User: The target is the C-terminal domain of the RNA polymerase alpha chain from Thermomonospora echinospora.

Target sequence: MESQSPPLTRDCPLVCLTPSRRIINPLRHYLKGEGVHEPTVGDVLWLWQDDKLQDVRNLGPDAIKQIFTILMAAGLIHRHHNQG

Starting nanobody: QVQLQESGGGLVQPGGSLRLSCAASGTTISIHTMGWYRQAPGKERELVASINRYGLILYAESVEGRFTISRDNVKNTLYLQMNSLKPEDTAMYYCRDARTNSWGQGTQVTVSS

Structure prediction before any mutation:
């Protein structure tokens, strides 16, 4: 069976975001505290939407920037368009 | 006290355009995640677009390519440019400051022949 990496989607388990435990473990811990025991990429987008990513303990600015880079590469978020 | 005041809604024909504005006071929108939400009659409120402090943007799939969120940090104002409007876009549109969980009172957008 040939495998093909599926596109990163909102329904994909959190580990689809990155193999980095330094990013995944703080997110998993925070989301477990919010009652989410099988978190997905969509749950990270929810943390974004509710302005909570900077509240995740042990998730520094560089880790947050890497999360945004991954999400942009997957087409799930976009860079600000210059418009006056 | 945080205040968000939307404007720019109205009645428009399919294919038309509108630009919504959300003037904010009592908060600094450049360092918060800001968003536009909408609610059609009989439906739940849904995210349309959001922009975070780093200038990164999330759109609902149904509006991507047609709507553009932006902000003017000097005027402390959030915008939503809505192009190629469809009857399905008919809803009350709300501005939200997610950090403070503050909402505006909404502006009606109606897309009809």
């Amino acid at each position: 069976m040939e495998s093909q990496s599926p596109p990163l989607t909102r329904d994909c388990p959190l580990v689809c975001l990155t193999p980095s435990r330094r990013i995944i473990n703080p997110l998993r811990h925070y989301l477990k505290g919010e009652g989410v025991h099988e978190p997905t990429v969509g749950d990270v987008l929810w943390l974004w939407q509710d302005d909570k990513l900077q509240d995740v303990r042990n998730l520094g600015p560089d880790a947050i920037k890497q999360i945004f880079t991954i999400l942009m590469a997957a087409g799930l978020i976009h860079r600000h368009h210059n418009q006056g | 006290q945080v205040q968000l005041q939307e404007s720019g809604g109205g009645l428009v024909q399919p294919g038309g355009s509108l630009r919504l504005s959300c003037a904010a006071s009592g908060t600094t929108i450049s360092i918060h995640t800001m968003g536009w939400y909408r609610q059609a009659p009989g439906k739940e409120r849904e995210l349309v677009a959001s922009i975070n402090r780093y200038g990164l943007i999330l759109y609902a799939e149904s509006v991507e390519g047609r709507f553009t969120i932006s902000r003017d940090n000097v005027k402390n104002t959030l915008y939503l440019q809505m192009n190629s409007l469809k009857p399905e876009d008919t809803a009350m549109y709300y501005c939200r400051d997610a950090r403070t969980n503050s909402w505006g009172q909404g502006t009606q957008v109606t897309v009809s022949s």

All structures and binding effects discussed here are computed predictions, not experimental findings.

The first trial makes Y54F and L56G in the binder's CDR2, numbering each chain sequentially. How does it fare?

Advisor: The pair is predicted to weaken binding, so the starting design stays. Phe54 keeps the contact Tyr54 makes with target Phe68 and adds a backbone hydrogen bond to target Arg79. Leu56, however, nestles among the target's Phe68, Met72, Ile77 and Arg79, whereas glycine only grazes target Trp48 and His78. Uncovering that largely hydrophobic patch is the likely cost, though the edits are not separated.

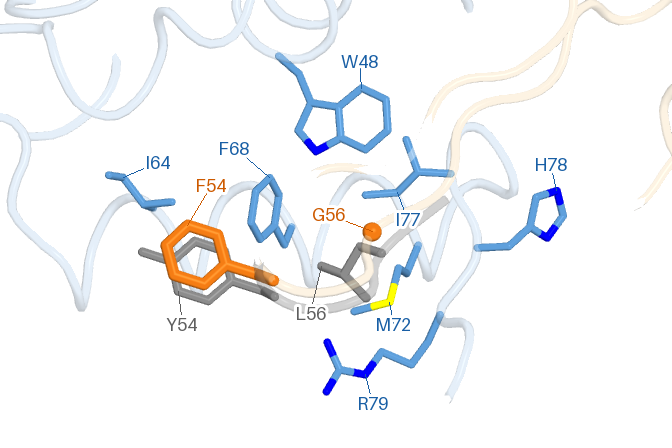
Y54F and L56G near target Phe68, Met72, Ile77 and Arg79, with old side chains gray, new ones orange and target residues blue. Only one of the repeated predictions is pictured each time, with dashes for its possible hydrogen bonds; some don't hold up in repeat predictions, and the text doesn't count them.

User: What about I57L?

Advisor: The prediction is essentially unchanged, and Ile57 stays. Both residues lie against target His78 and His80 and form a backbone-to-backbone hydrogen bond with His78, which a similar side chain can plausibly leave undisturbed.

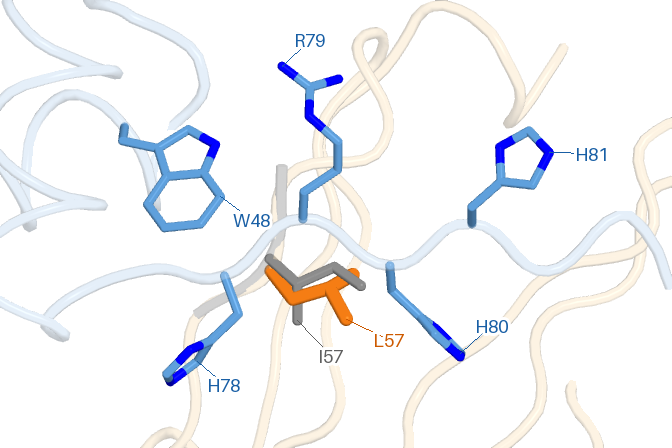
I57L beside target His78 and His80.

User: What do G55N and I57V do together?

Advisor: They come out ahead in the prediction, and both enter the best design so far. Binder residue 55 keeps its backbone hydrogen bond with target His80, while Val57 keeps the bond with target His78 and still touches both histidines. Valine's branched shape generally suits an extended backbone, but the unchanged contacts do not explain the gain or show which edit supplies it.

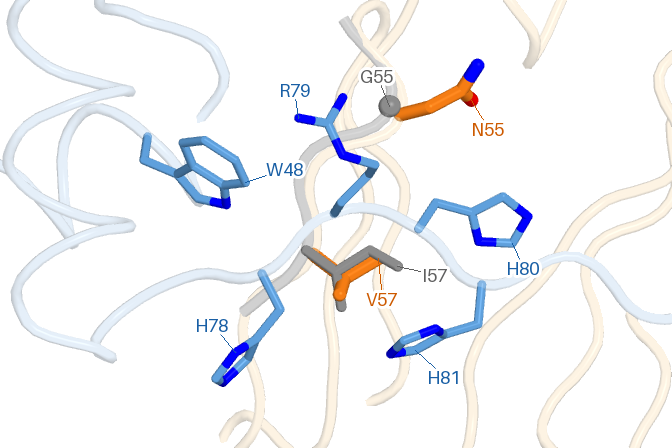
G55N and I57V with target His78, Arg79 and His80.

User: And Y54R with L56S?

Advisor: This is expected to hurt badly, and neither edit is kept. Binder Tyr54 and Leu56 both cover target Phe68, with the leucine also reaching Met72, Ile77 and Arg79. The variant has no reliable placement on the target. Charged arginine and small, polar serine are probably poor partners for this greasy surface.

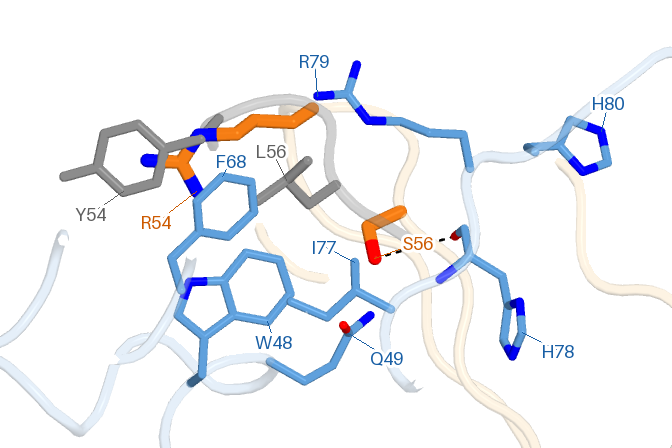
Y54R and L56S with target Phe68, Ile77 and Arg79.

User: How does L58R fare?

Advisor: It is predicted to strengthen binding and is carried forward. Like leucine, Arg58 rests against the target's Leu45, Trp48 and Ile77, and it adds a hydrogen bond to the backbone of target Leu76. Its long hydrocarbon stem seems to stand in for leucine while its tip offers polar interactions, apparently outweighing the like charge of nearby target Arg10.

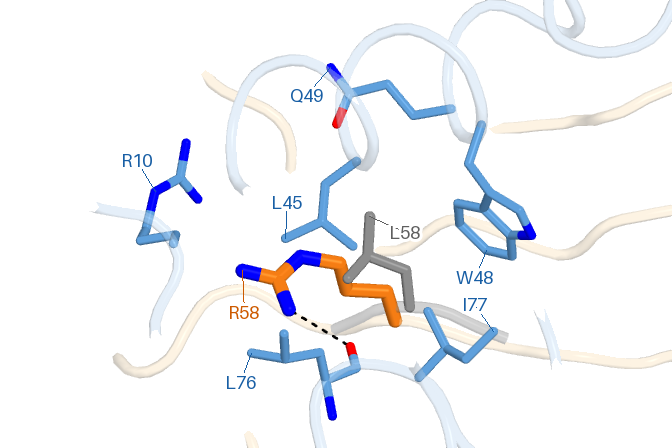
L58R among target Arg10, Leu45, Trp48, Leu76 and Ile77.

User: What happens with N52L and R96K?

Advisor: The variant falls far behind in the prediction and is dropped. In the best design so far, Asn52 touches target Trp48, and Arg96 in CDR3 forms a salt bridge with target Asp50. After the edits, no dependable complex emerges. Leucine removes a polar group and lysine offers its charge with less reach, so either could be responsible.

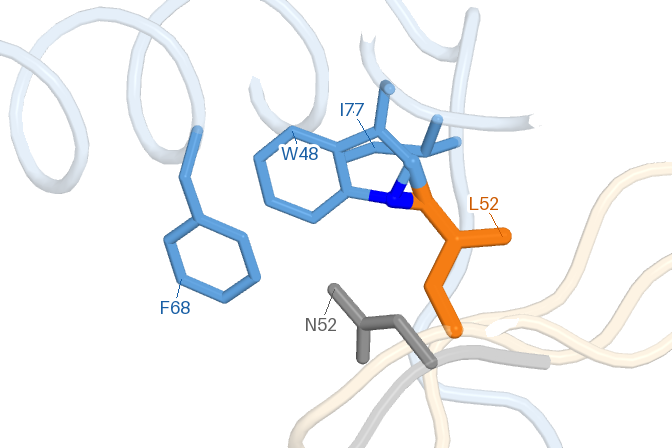
N52L near target Trp48, Phe68 and Ile77.

User: What about T33A with R58L?

Advisor: A large loss of binding is predicted, so Thr33 and Arg58 stay. Thr33 in CDR1 touches target Gln49 and Asp51 and hydrogen bonds to the aspartate; alanine keeps only a simple contact with Asp51. Leu58 meets target Gln49 in place of arginine's partners, and target Trp48 loses binder Ser50 while gaining Leu56. R58L undoes an earlier gain, and losing threonine's hydroxyl probably adds to the damage.

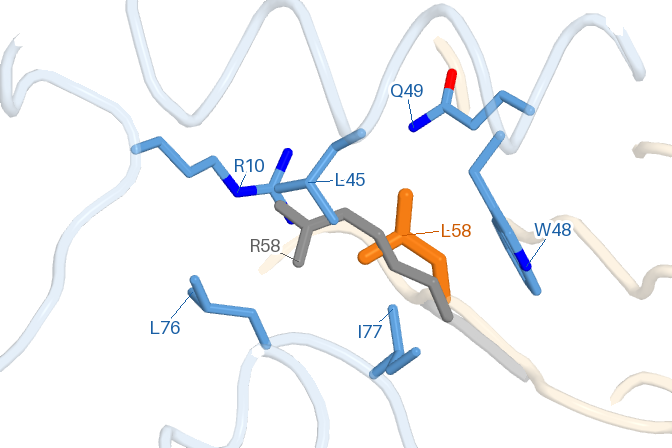
R58L with target Leu45, Trp48, Gln49 and Ile77.

User: How does V57Y do?

Advisor: It is expected to hurt, and valine remains. Tyr57 preserves the backbone bond and contact with target His78, but leans on target Arg79 instead of His80. Binder Ile69 also loses its backbone hydrogen bond to His80. With isoleucine, leucine and valine all tolerated here, the ring may be too bulky to leave that histidine in place.

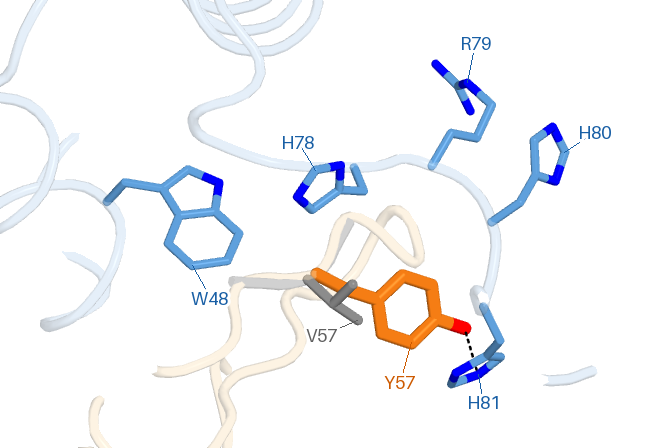
V57Y beside target His78, Arg79 and His80.

User: And L56F?

Advisor: It comes out behind in the prediction, so Leu56 stays. Phenylalanine reaches the same target residues, Phe68, Met72, Ile77 and Arg79, so the contacts alone do not explain the loss. A larger, flat ring may simply fit this patch less well.

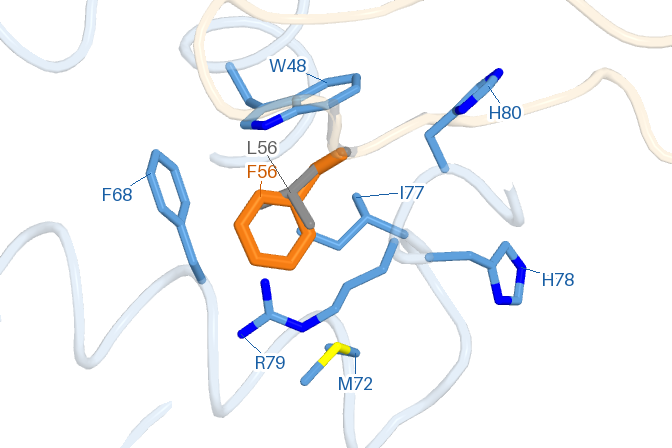
L56F among target Phe68, Met72, Ile77 and Arg79.

User: What do L56Y and R99Y do?

Advisor: They are predicted to weaken binding greatly and are discarded. Leu56 sits in the target's hydrophobic patch, while Arg99 in CDR3 forms a salt bridge with target Asp55 and a hydrogen bond to the backbone of target Asp51. The variant cannot be placed with confidence. Crowding at the first site and lost charge at the second are both plausible causes.

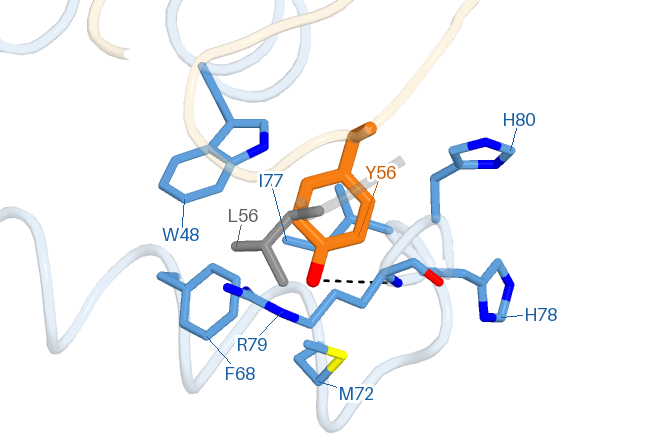
L56Y with target Phe68, Met72, Ile77 and Arg79.

User: What about N55Q?

Advisor: It comes out level in the prediction, and Asn55 is retained. Glutamine makes the same main-chain hydrogen bond with target His80, so lengthening the amide side chain seems to matter little.

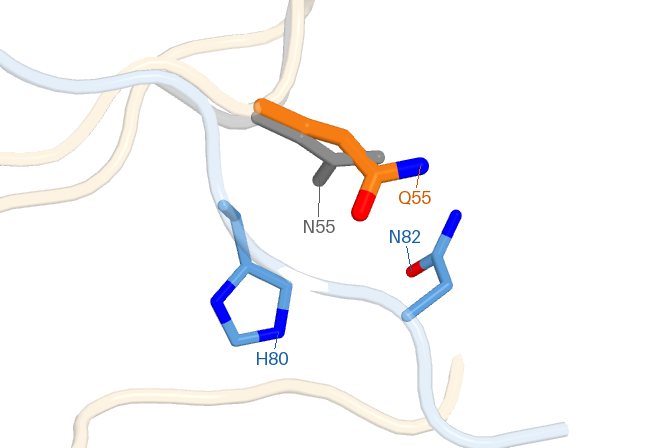
N55Q near target His80 and Asn82.

User: How does R58Y fare?

Advisor: It is expected to hurt severely, so arginine stays. Tyr58 still touches target Leu45 and Trp48 and picks up Gln49, but gives up Ile77 and the hydrogen bond to Leu76. Binder Ser50 also loses target Trp48, and binder Ile69 its bond to target His80. The rigid ring appears to disturb a site that accommodates the more flexible leucine and arginine.

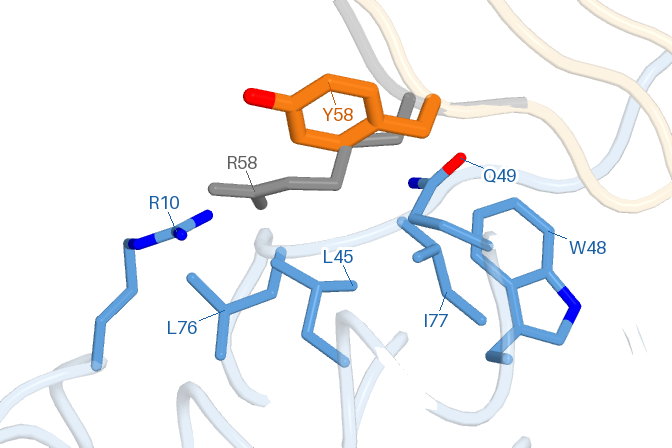
R58Y among target Leu45, Trp48, Gln49 and Ile77.

User: And S50K with L56S?

Advisor: This pair lands far behind in the prediction and is not kept. The binder sits differently on the target: residue 50 leaves target Trp48 to form a salt bridge with Asp43 and touch Trp46. Ser56 loses leucine's hydrophobic partners and merely brushes target Trp46. The new salt bridge apparently cannot replace the original interface, though neither edit can be blamed alone.

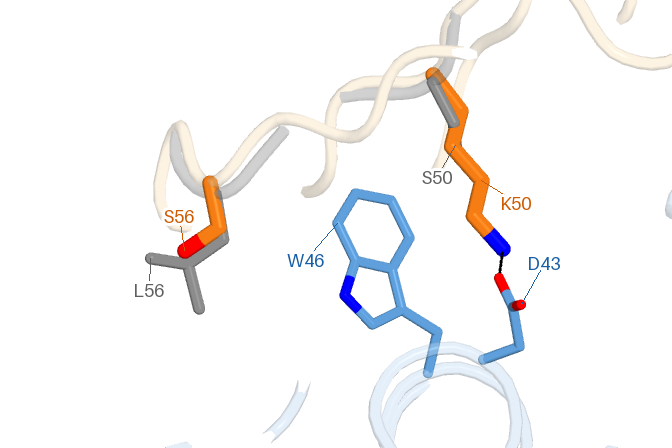
S50K and L56S near target Asp43 and Trp46, with the old binder laid onto the new pose.

User: What happens with N55G and A98G?

Advisor: Binding is predicted to weaken sharply, so the best design so far stands. Asn55 pairs its backbone with target His80, and Ala98 rests on target Asp50; the variant has no trustworthy bound arrangement. Glycines may loosen both loops, and A98G removes a contacting methyl group. The starting design makes the His80 bond with Gly55, which casts suspicion on A98G without isolating it.

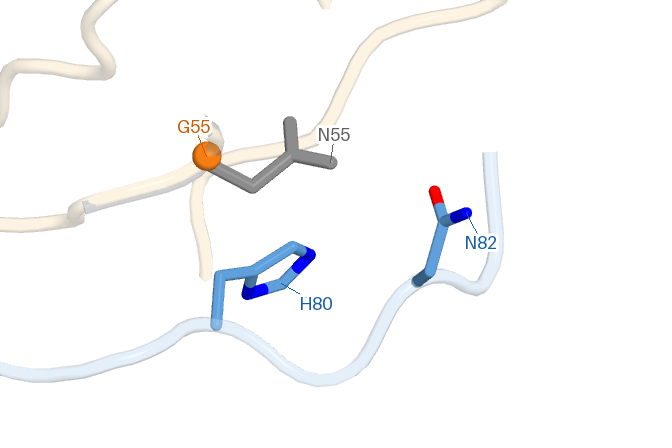
N55G near target His80 and Asn82, with the variant laid onto the earlier design's pose.

User: What about R99K?

Advisor: It is expected to hurt greatly and is rejected. Arg99 touches target Asp51 and Gln54, bonds to the Asp51 backbone and pairs with Asp55. With lysine, the binder's position becomes uncertain. Positive charge alone seems insufficient, perhaps because arginine's broad guanidinium group can engage several partners at once.

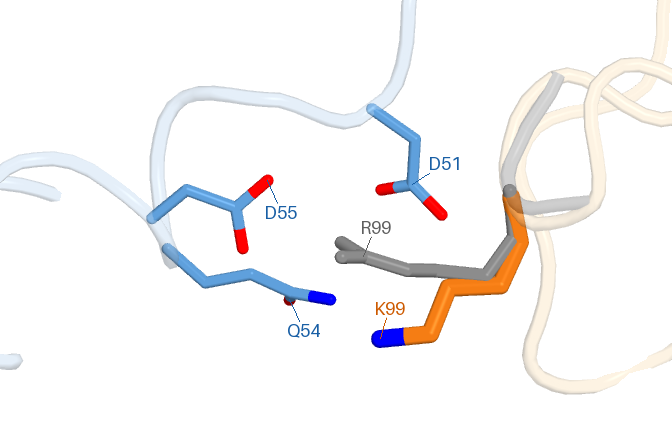
R99K near target Asp51, Gln54 and Asp55, with the variant laid onto the earlier design's pose.

User: And R99Y by itself?

Advisor: It comes out far behind in the prediction, and Arg99 stays. Tyrosine still touches target Asp51, but the backbone hydrogen bond, the Gln54 contact and the Asp55 salt bridge disappear. A neutral ring seems ill suited to this acidic site, and this edit suffices for a large predicted loss even without L56Y.

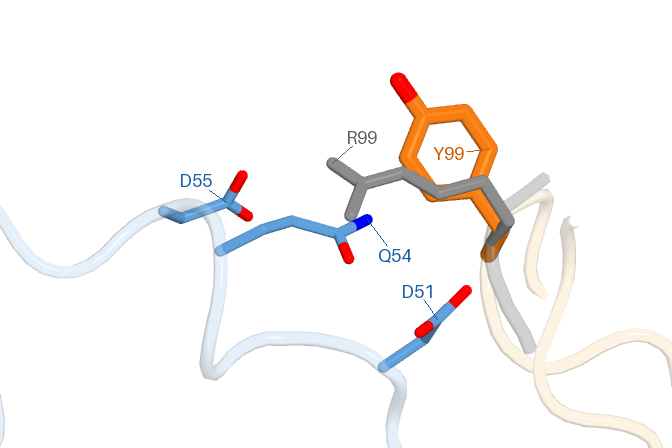
R99Y beside target Asp51, Gln54 and Asp55.

User: How does H32E do?

Advisor: It is predicted to weaken binding substantially, so histidine is kept. His32 in CDR1 only skims target Asp51, yet the glutamate variant yields no convincing complex. So light a contact hardly explains the loss; repulsion between the new negative charge and the target's aspartates is a reasonable guess.

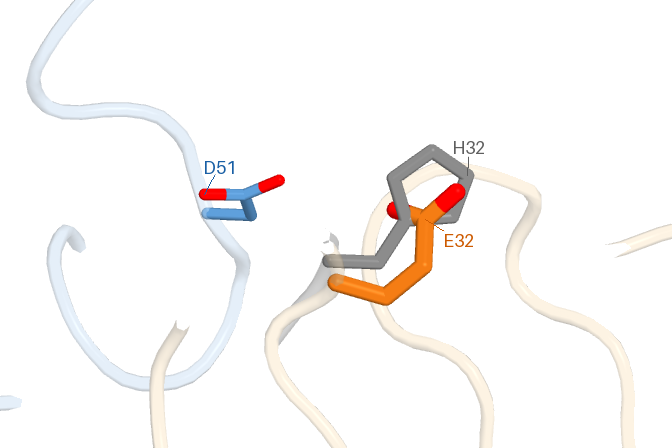
H32E near target Asp51.

User: What about S50G?

Advisor: It is expected to help and joins the best design so far. Ser50 in CDR2 lies against target Trp48, whereas glycine only lightly touches Trp48 and Gln49. Binder Arg58 also loses its hydrogen bond to target Leu76, suggesting that bond is dispensable. These losses do not explain the gain, though removing the side chain may give the tryptophan more room.

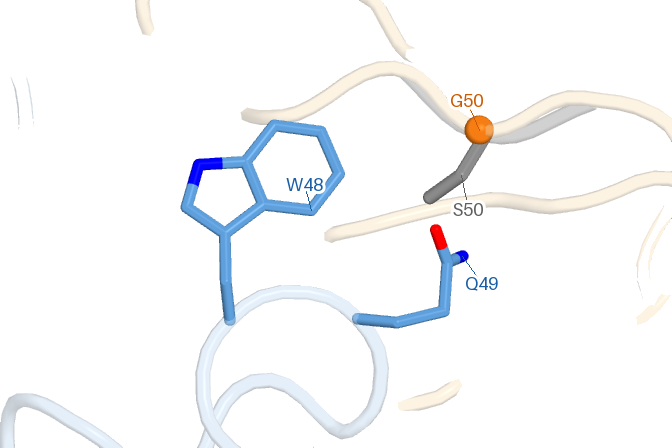
S50G beside target Trp48 and Gln49.

User: Which design is best overall?

Advisor: The one carrying S50G, G55N, I57V and L58R, all in CDR2. It comes out far ahead of the start in the prediction, with a confidently modelled interface.

Final sequence: QVQLQESGGGLVQPGGSLRLSCAASGTTISIHTMGWYRQAPGKERELVAGINRYNLVRYAESVEGRFTISRDNVKNTLYLQMNSLKPEDTAMYYCRDARTNSWGQGTQVTVSS

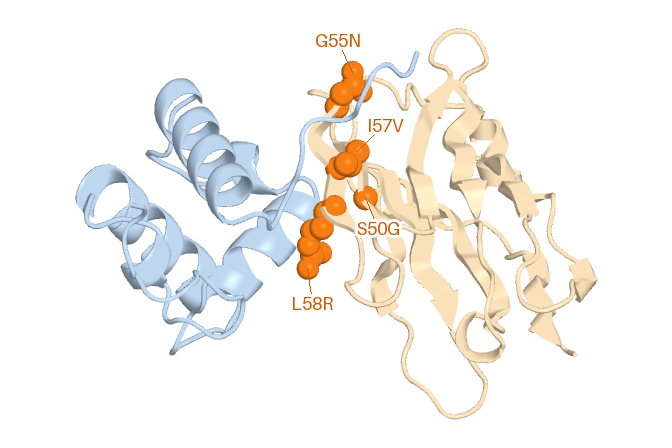
The whole final complex, with the target pale blue, the binder pale orange and side chains that differ from the start as orange spheres.

User: What does this target want from a binder?

Advisor: The predictions favor a CDR2 that fits the target's hydrophobic surface closely. Leucine is the best residue tried at binder position 56, against target Phe68, Met72 and Ile77, with binder Tyr54 and Asn52 covering target Phe68 and Trp48. Position 58 does best with long, flexible arginine across target Leu45, Trp48 and Ile77, and position 50 with glycine. Positions 55 and 57 pair their backbones with target His80 and His78, and the favored combination is asparagine or glutamine at 55 with compact valine at 57.

On the target's acidic stretch, the predictions favor arginine specifically at binder position 99, facing Asp51 and Asp55. They also support keeping binder Thr33 against target Asp51, and binder Arg96 and Ala98 against target Asp50, although these, like Asn52 and Tyr54, are changed only in pairs.

They disfavor aromatic rings at binder positions 56, 57, 58 and 99, lysine at 99 and glutamate at 32. Shrinking Leu56 to glycine or serine also looks best avoided, since every pair that does so comes out behind in the prediction.